# Shaping a minibinder against a DUF1934 protein

The target was a DUF1934 family protein from Macrococcus. Its binding site lay mainly across β-strands, with neighbouring loops at the edge, and mixed aromatic and aliphatic side chains with charged ones.

Target sequence: MNVWVTTEQKVDQNNEVKTYRNEVEGTLKQRRVPYISYTEVLDAEQVEVRVKMDIEGIRITRHGAIRMDFLFVYGTTTQNVYTTPAGRSVMDVTTTKLDYKAWDSGGRLVIHYKLSEHGADLGQFKYQLDYKEITI

The binder was an 89-residue miniprotein that met this surface with three helices and the loop between helices 1 and 2.

Starting binder sequence: PSLRKRILNLYRKVLVLLMAMGANNSVMLKVIKLLVKVKRLFLSYKAKYGDSDSDSDDGDDDSELNAIYSSLLKEYRSIYQEYEDSLSQ

This is the structural model for those sequences.
């Protein structure tokens, strides 16, 4: 199914809140679990994004100019690898809210989490992904 | 805050910007390049003044490193402004 994907990320760092938004066309596939795929175009490069909505957790991966493999498990701190031209590192992700709702023509994913790297607090994040079926 | 802490805070701000951004291609590539520059600045600081994580003011009067830091902070603010401008279009 072709879908319109909207993402919003509210980041609270030192009591300063910044909001990041993106809209892109993608696909929703139903396998053992639903997953959304879309491409982020980065100049002459591409970043493939996959969001897998499993009952026990959400996995978001980015592959291309940057590489990320993030697993969100409610009430749990996970260790998640990322790689950029600045190098490879591991990020601790503590998930405080994980909610997925689906309906016939769309759905909504909400993730609240905290990031830290080597014990350094990077902030609190409120992520929302909405998808809506694209009718031809 | 010490120069050491200011460099680390800038690195963390750039890293968060990279993690929070979506598919704005021109801005994300600039963020990736800035992350590399800030990491190099921190490595240069550690090479001169050591890699202790203590709250030291060593290097706070280093005019060369302070100038590089100020330039990179300006670049960070410019990238964020460019991202915000792209939302209004």
């Amino acid at each position: 199914m072709n879908v319109w994907v909207t993402t919003e990320q509210k980041v609270d760092q030192n009591n300063e809140v910044k909001t990041y938004r993106n809209e892109v066309e993608g696909t929703l596939k139903q396998r053992r679990v639903p997953y959304i795929s879309y491409t982020e175009v980065l100049d002459a490069e591409q970043v493939e994004v996959r969001v897998k909505m499993d009952i026990e957790g959400i996995r978001i991966t980015r592959h291309g100019a940057i590489r990320m493999d993030f697993l969100f498990v409610y009430g749990t701190t996970t260790q998640n690898v990322y790689t950029t031209p600045a190098g490879r590192s591991v990020m601790d992700v503590t998930t405080t809210k994980l909610d997925y709702k689906a309906w016939d023509s769309g759905g909504r994913l909400v993730i609240h989490y905290k990031l830290s790297e080597h014990g350094a607090d990077l902030g609190q994040f409120k992520y929302q992904l909405d998808y809506k079926e694209i009718t031809i | 805050p010490s120069l050491r802490k200011r460099i680390l805070n800038l690195y963390r701000k750039v890293l968060v910007l990279l993690m929070a951004m979506g598919a704005n291609n021109s801005v994300m590539l600039k963020v990736i390049k800035l992350l590399v520059k800030v990491k190099r600045l921190f490595l240069s600081y550690k090479a001169k003044y050591g890699d202790s994580d203590s709250d030291s003011d060593d290097g706070d009067d280093d005019s060369e490193l302070n100038a590089i830091y100020s330039s990179l902070l300006k670049e960070y603010r410019s990238i964020y402004q460019e991202y915000e401008d792209s939302l209004s279009q």

All structures and outcomes described here were predicted by computation, and none was measured in an experiment. Each mutant carried one or two swaps and was compared with the incumbent, the best design up to that point, from which it was made.

## Helix 1 and the target's strands

The L17F swap was predicted to be helpful. In helix 1 of the binder, Leu17 had rested against target Tyr20, and Phe17 kept the same partner. An aromatic ring may have offered that tyrosine a broader surface than a branched aliphatic chain could. Binder Met19 also picked up contacts with target Phe70 and Leu115, so some of the benefit may have been indirect. This mutant became the incumbent.

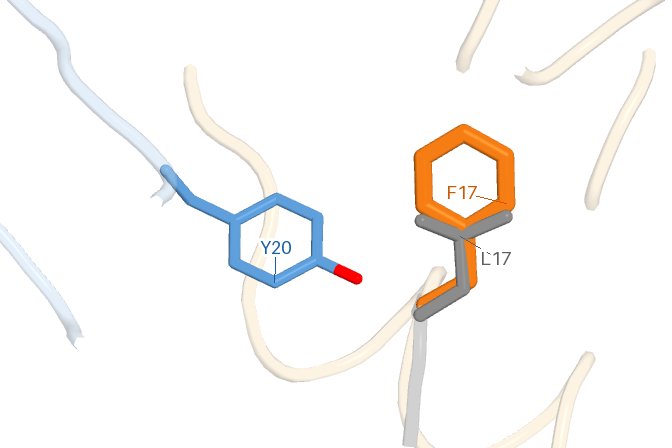
The L17F swap beside target Tyr20, with the old side chain in gray, the new one in orange and the target residue in blue. Throughout, dashed lines are the polar contacts of just the one model drawn; the description keeps to bonds found in a majority of the models.

With M19R, predicted affinity decreased sharply. Binder Met19 had been nestled among target Phe70, Tyr82, Met91 and Leu115. Arg19 lost Met91 but still reached the others, and it made backbone hydrogen bonds with target Arg62 and Tyr82. These probably could not repay the cost of placing a positive charge in hydrophobic surroundings, close to another arginine. Met19 was retained.

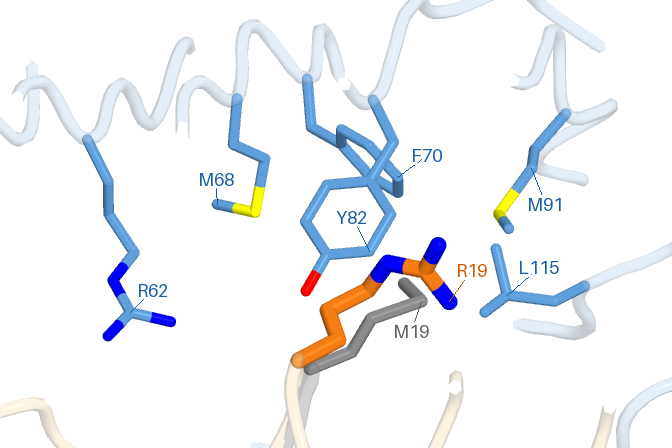
The M19R swap among target Arg62, Met68, Phe70, Tyr82, Met91 and Leu115.

## Helices 1 and 2 and their connecting loop

The mutant combining M21V and I32W was a far poorer predicted binder and was dropped. In the incumbent, Met21 of the binder's loop had touched target Tyr20, while Ile32 in helix 2 lay against target Ile66 and Pro85. The mutant could not be placed reliably on the target, so its contacts were unknown. Tryptophan may have been too bulky, or the β-branched valine may have strained the loop, but neither swap was tested alone.

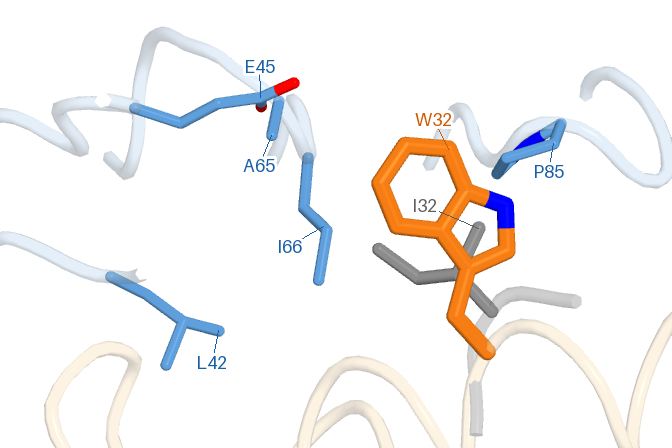
The I32W swap with target Leu42, Glu45, Ala65, Ile66 and Pro85.

R12H, in helix 1, was predicted to be harmless. Both arginine and histidine leaned on target Leu122, suggesting that this contact did not require a long, charged side chain. New contacts from binder Val16 to target Val11 and from binder Leu18 to target Ile66 brought no net advantage, and the incumbent stood.

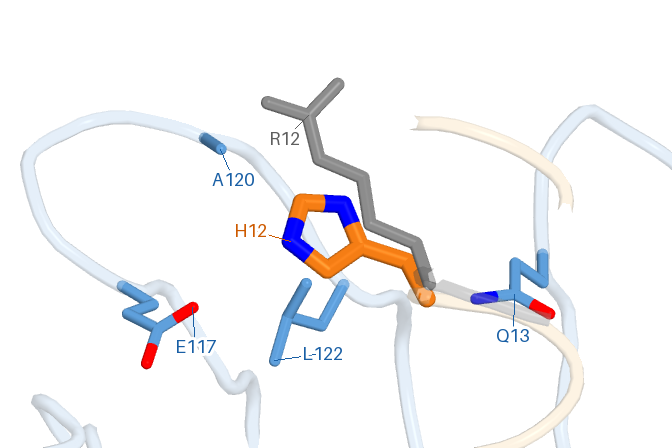
The R12H swap near target Gln13, Glu117, Ala120 and Leu122.

N25S left predicted affinity about the same. Asn25 in the binder's loop had only grazed target Leu42, and Ser25 had no lasting partner, so there was probably little to lose. Binder Leu18 and Met19 gained contacts without changing the outcome, and the swap was not kept.

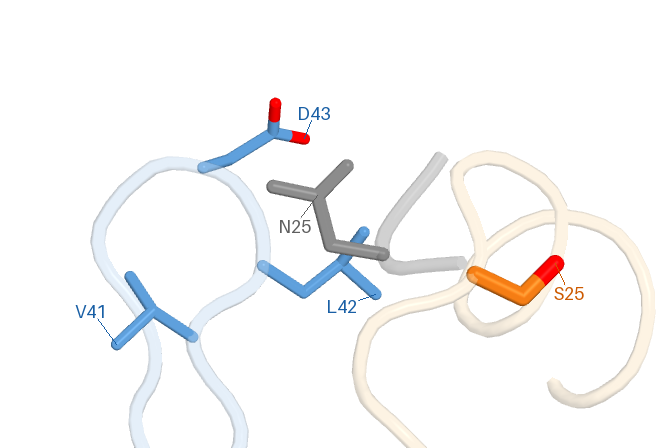
The N25S swap alongside target Val41, Leu42 and Asp43.

Together, L15Y and L35V were predicted to be very harmful. Leu15 in binder helix 1 had sat against target Tyr82 and Met91, and Leu35 in helix 2 against target Thr84 and Ala86. No trustworthy arrangement of the complex emerged for the mutant. Tyrosine added bulk and a hydroxyl at a largely hydrophobic spot, while valine shortened the side chain's reach. Either or both could have been responsible, and both leucines stayed.

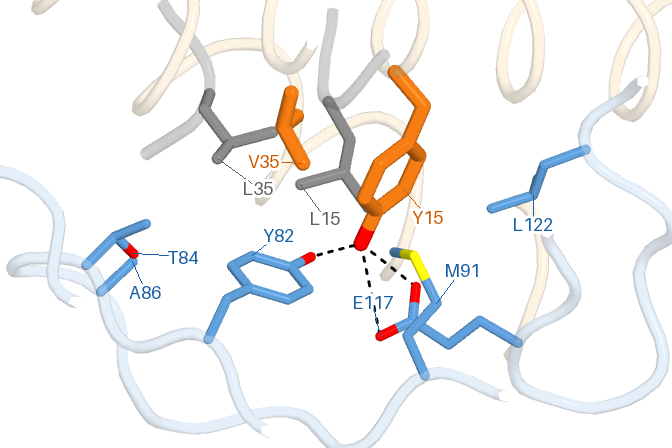
The L15Y and L35V swaps with target Tyr82, Thr84, Ala86, Met91, Glu117 and Leu122.

The I32M mutant was neither a better nor a poorer predicted binder. Met32 kept the contact with target Pro85 and exchanged target Ile66 for Ala65. A flexible hydrophobic chain apparently served about as well as isoleucine against these target loops, and Ile32 remained in the binder.

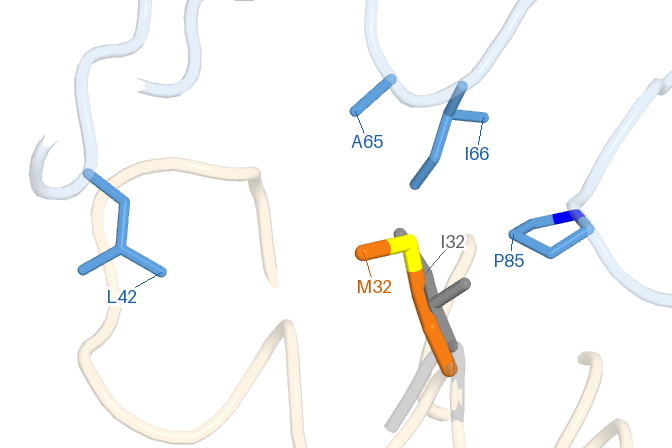
The I32M swap near target Leu42, Ala65, Ile66 and Pro85.

After L18V, predicted affinity was essentially unchanged. Leu18 in binder helix 1 had only brushed target Arg62, Ile66, Tyr82 and Thr84. Val18 settled more firmly against Ile66 and Tyr82 and formed a backbone hydrogen bond with the latter. The contacts did not explain why this closer fit earned nothing, and the swap was set aside.

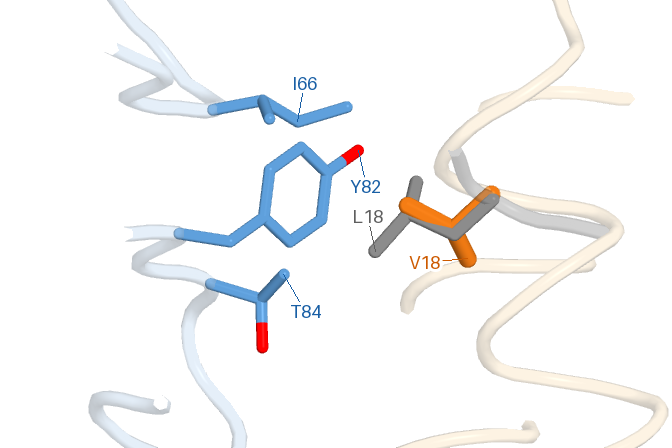
The L18V swap beside target Ile66, Tyr82 and Thr84.

## The surface around target Tyr20

A20I was predicted to be harmful. Ala20 in binder helix 1 had touched target Tyr20, and the larger Ile20 also reached target Gln9, Val11 and Phe125. Elsewhere, binder Leu18 gained contacts, but binder Met19, Ala23 and Met28 lost theirs with target Leu115, Glu40 and Ile66, respectively. The extra bulk may have shifted the helix, improving local packing at the expense of the wider fit. Ala20 was retained.

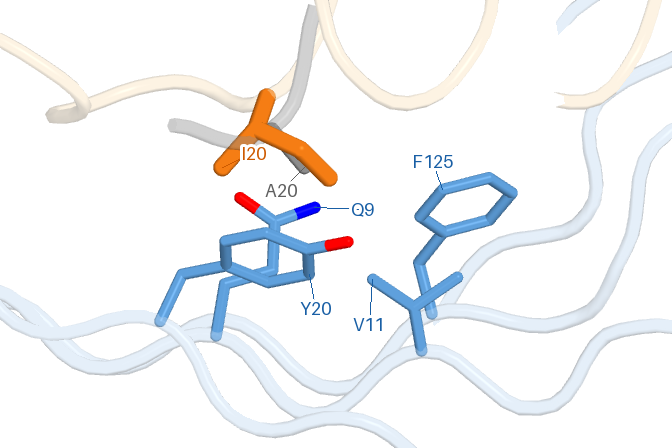
The A20I swap among target Gln9, Val11, Tyr20 and Phe125.

When K13R was paired with A20I, predicted affinity was lower than the incumbent's. In helix 1, Arg13 preserved the salt bridge that Lys13 had made with target Glu16. Ile20 met the same partners as before, and binder Met19 again lost target Leu115. Since A20I alone had been unfavorable, it was the likely cause, and the conservative swap at position 13 did not rescue it. Neither was carried forward.

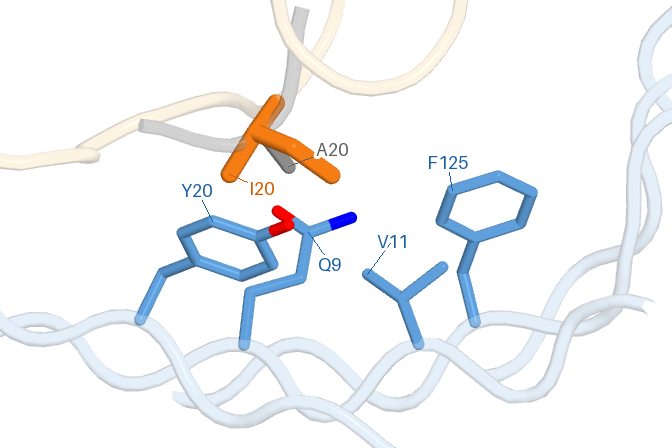
The A20I swap in the double mutant, with target Gln9, Val11, Tyr20 and Phe125.

Y80Q, in helix 3, gave a better predicted binder. Binder Tyr80 had lain against target Lys18 and Tyr20. Gln80 still touched Lys18 but now formed a hydrogen bond with Tyr20, so a slimmer, polar side chain seemed to suit this spot. Binder Leu18 gained packing and Met19 a backbone hydrogen bond with target Arg62, while helix 2 gave up some contact. This mutant became the incumbent, carrying Phe17 and Gln80.

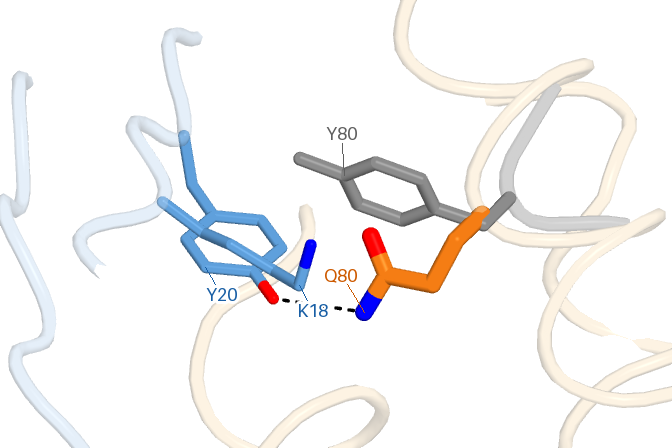
The Y80Q swap beside target Lys18 and Tyr20.

With Q80W at the same position, predicted affinity decreased. Trp80 covered target Lys18 and Tyr20, much as tyrosine had, and lacked glutamine's hydrogen bond. Binder Met21 found new hydrophobic partners, but both it and Met19 lost backbone hydrogen bonds with target Arg62. Taken together, the variants at position 80 suggested that a polar contact was worth more here than aromatic bulk. Gln80 stayed.

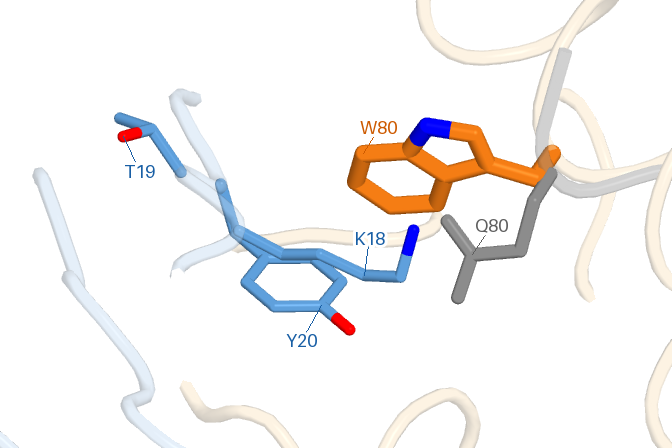
The Q80W swap with target Lys18, Thr19 and Tyr20.

## The target's loops and nearby hydrophobic patches

S26P and M28F together increased predicted affinity. In the binder's loop, Ser26 had scarcely reached target Leu42, whereas Pro26 rested against it. In helix 2, Met28 had skimmed target Ala65, whereas Phe28 engaged both Ala65 and Ile66. Binder Leu15 also gained a backbone hydrogen bond with target Tyr82. Proline may have stiffened the loop while phenylalanine covered more hydrophobic surface, although their contributions could not be separated. Both swaps passed into the new incumbent.

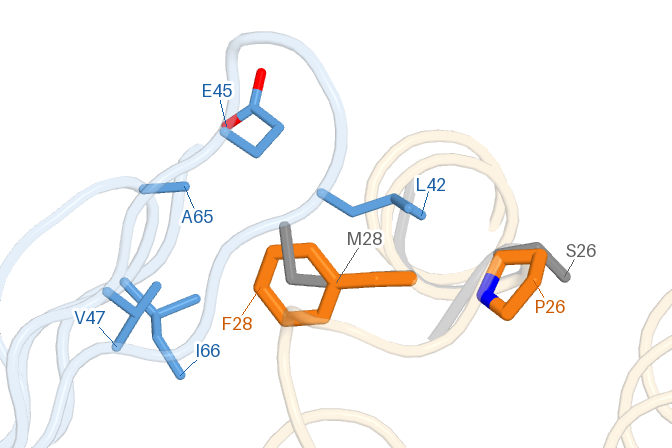
The S26P and M28F swaps with target Leu42, Glu45, Val47, Ala65 and Ile66.

The combination of M19L and M21L was predicted to be harmless. Binder Leu19 stayed against target Phe70 and Tyr82, though it no longer reached Met68, Leu115 or Phe125. Both positions kept their backbone hydrogen bonds with target Arg62, as did position 19 with Tyr82. Set beside M19R, this suggested that hydrophobic character mattered more at position 19 than exact shape. The incumbent kept its methionines.

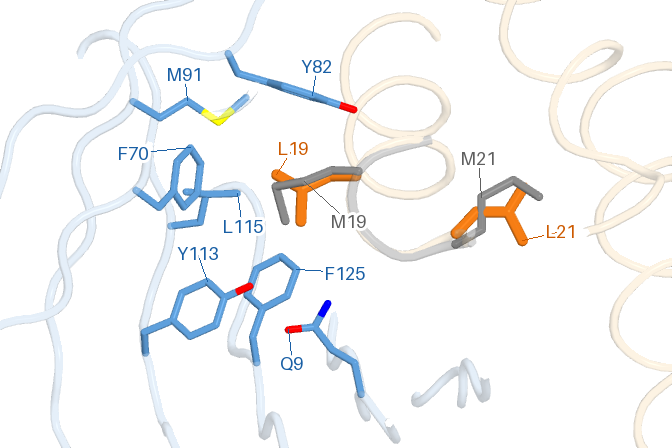
The M19L and M21L swaps among target Gln9, Phe70, Tyr82, Met91, Tyr113, Leu115 and Phe125.

I32V made little difference to predicted affinity. The shorter valine still touched target Pro85, although binder Phe28 lost its contact with target Ile66. As with I32M, a modest hydrophobic side chain that reached the proline appeared sufficient. The swap was not adopted.

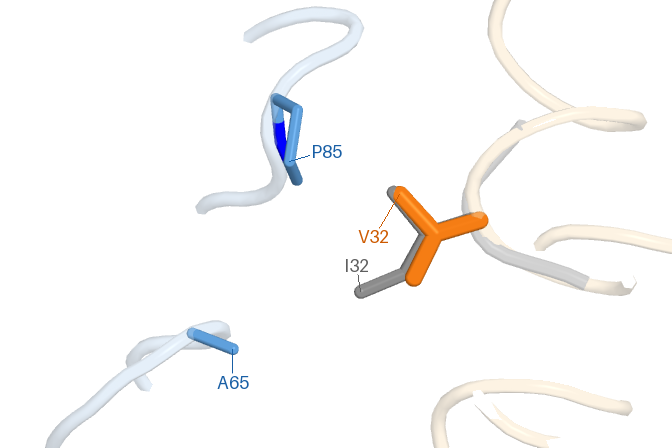
The I32V swap near target Ala65 and Pro85.

L15F yielded a predicted binder on a par with the incumbent and was not kept. Phe15 maintained contact with target Tyr82 and Met91 and added Leu122. However, binder positions 15 and 19 lost their backbone hydrogen bonds with Tyr82, and binder Arg12 lost a salt bridge with target Glu117, so gains and losses may have cancelled. Because a ring was tolerated here, the earlier result for L15Y with L35V more plausibly reflected the hydroxyl, the valine or their combination.

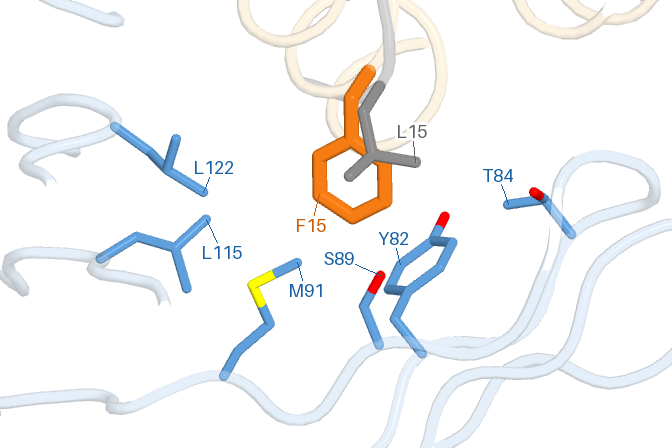
The L15F swap with target Tyr82, Thr84, Ser89, Met91, Leu115 and Leu122.

## The whole interface

The best design overall carried L17F, S26P, M28F and Y80Q, and its predicted affinity was far higher than that of the starting design. Its interface was modelled with confidence.

Final binder sequence: PSLRKRILNLYRKVLVFLMAMGANNPVFLKVIKLLVKVKRLFLSYKAKYGDSDSDSDDGDDDSELNAIYSSLLKEYRSIQQEYEDSLSQ

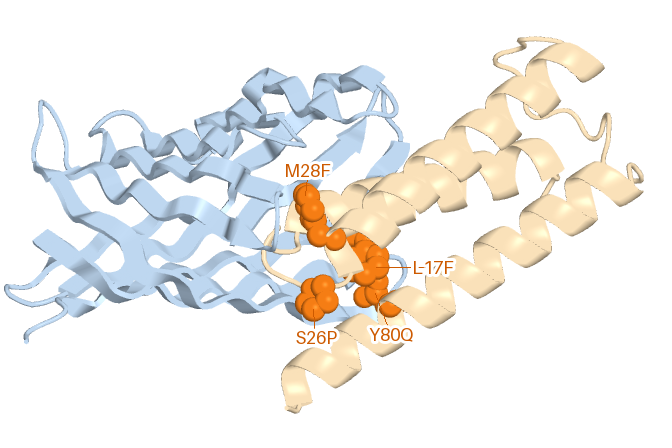
The final complex, with the target in pale blue, the binder in pale orange and the side chains that differ from the start as orange spheres.

The predictions favored a binder with a hydrophobic face on helix 1. That meant methionine or leucine at position 19 against target Phe70 and Tyr82, leucine or phenylalanine at 15 against target Tyr82 and Met91, and leucine or valine at 18. Around target Tyr20, they favored an aromatic ring at binder position 17, a small residue at 20 and a hydrogen-bonding glutamine at 80. Toward target Leu42, Ala65 and Ile66, they preferred binder Pro26 and Phe28 as a pair, while isoleucine, methionine or valine at 32 served against target Pro85.

Binder positions 12 and 25 tolerated the swaps tried. The changes to avoid, according to the predictions, were a positive charge at 19, branched bulk at 20 and a large aromatic at 80, along with the pairings of M21V with I32W and of L15Y with L35V.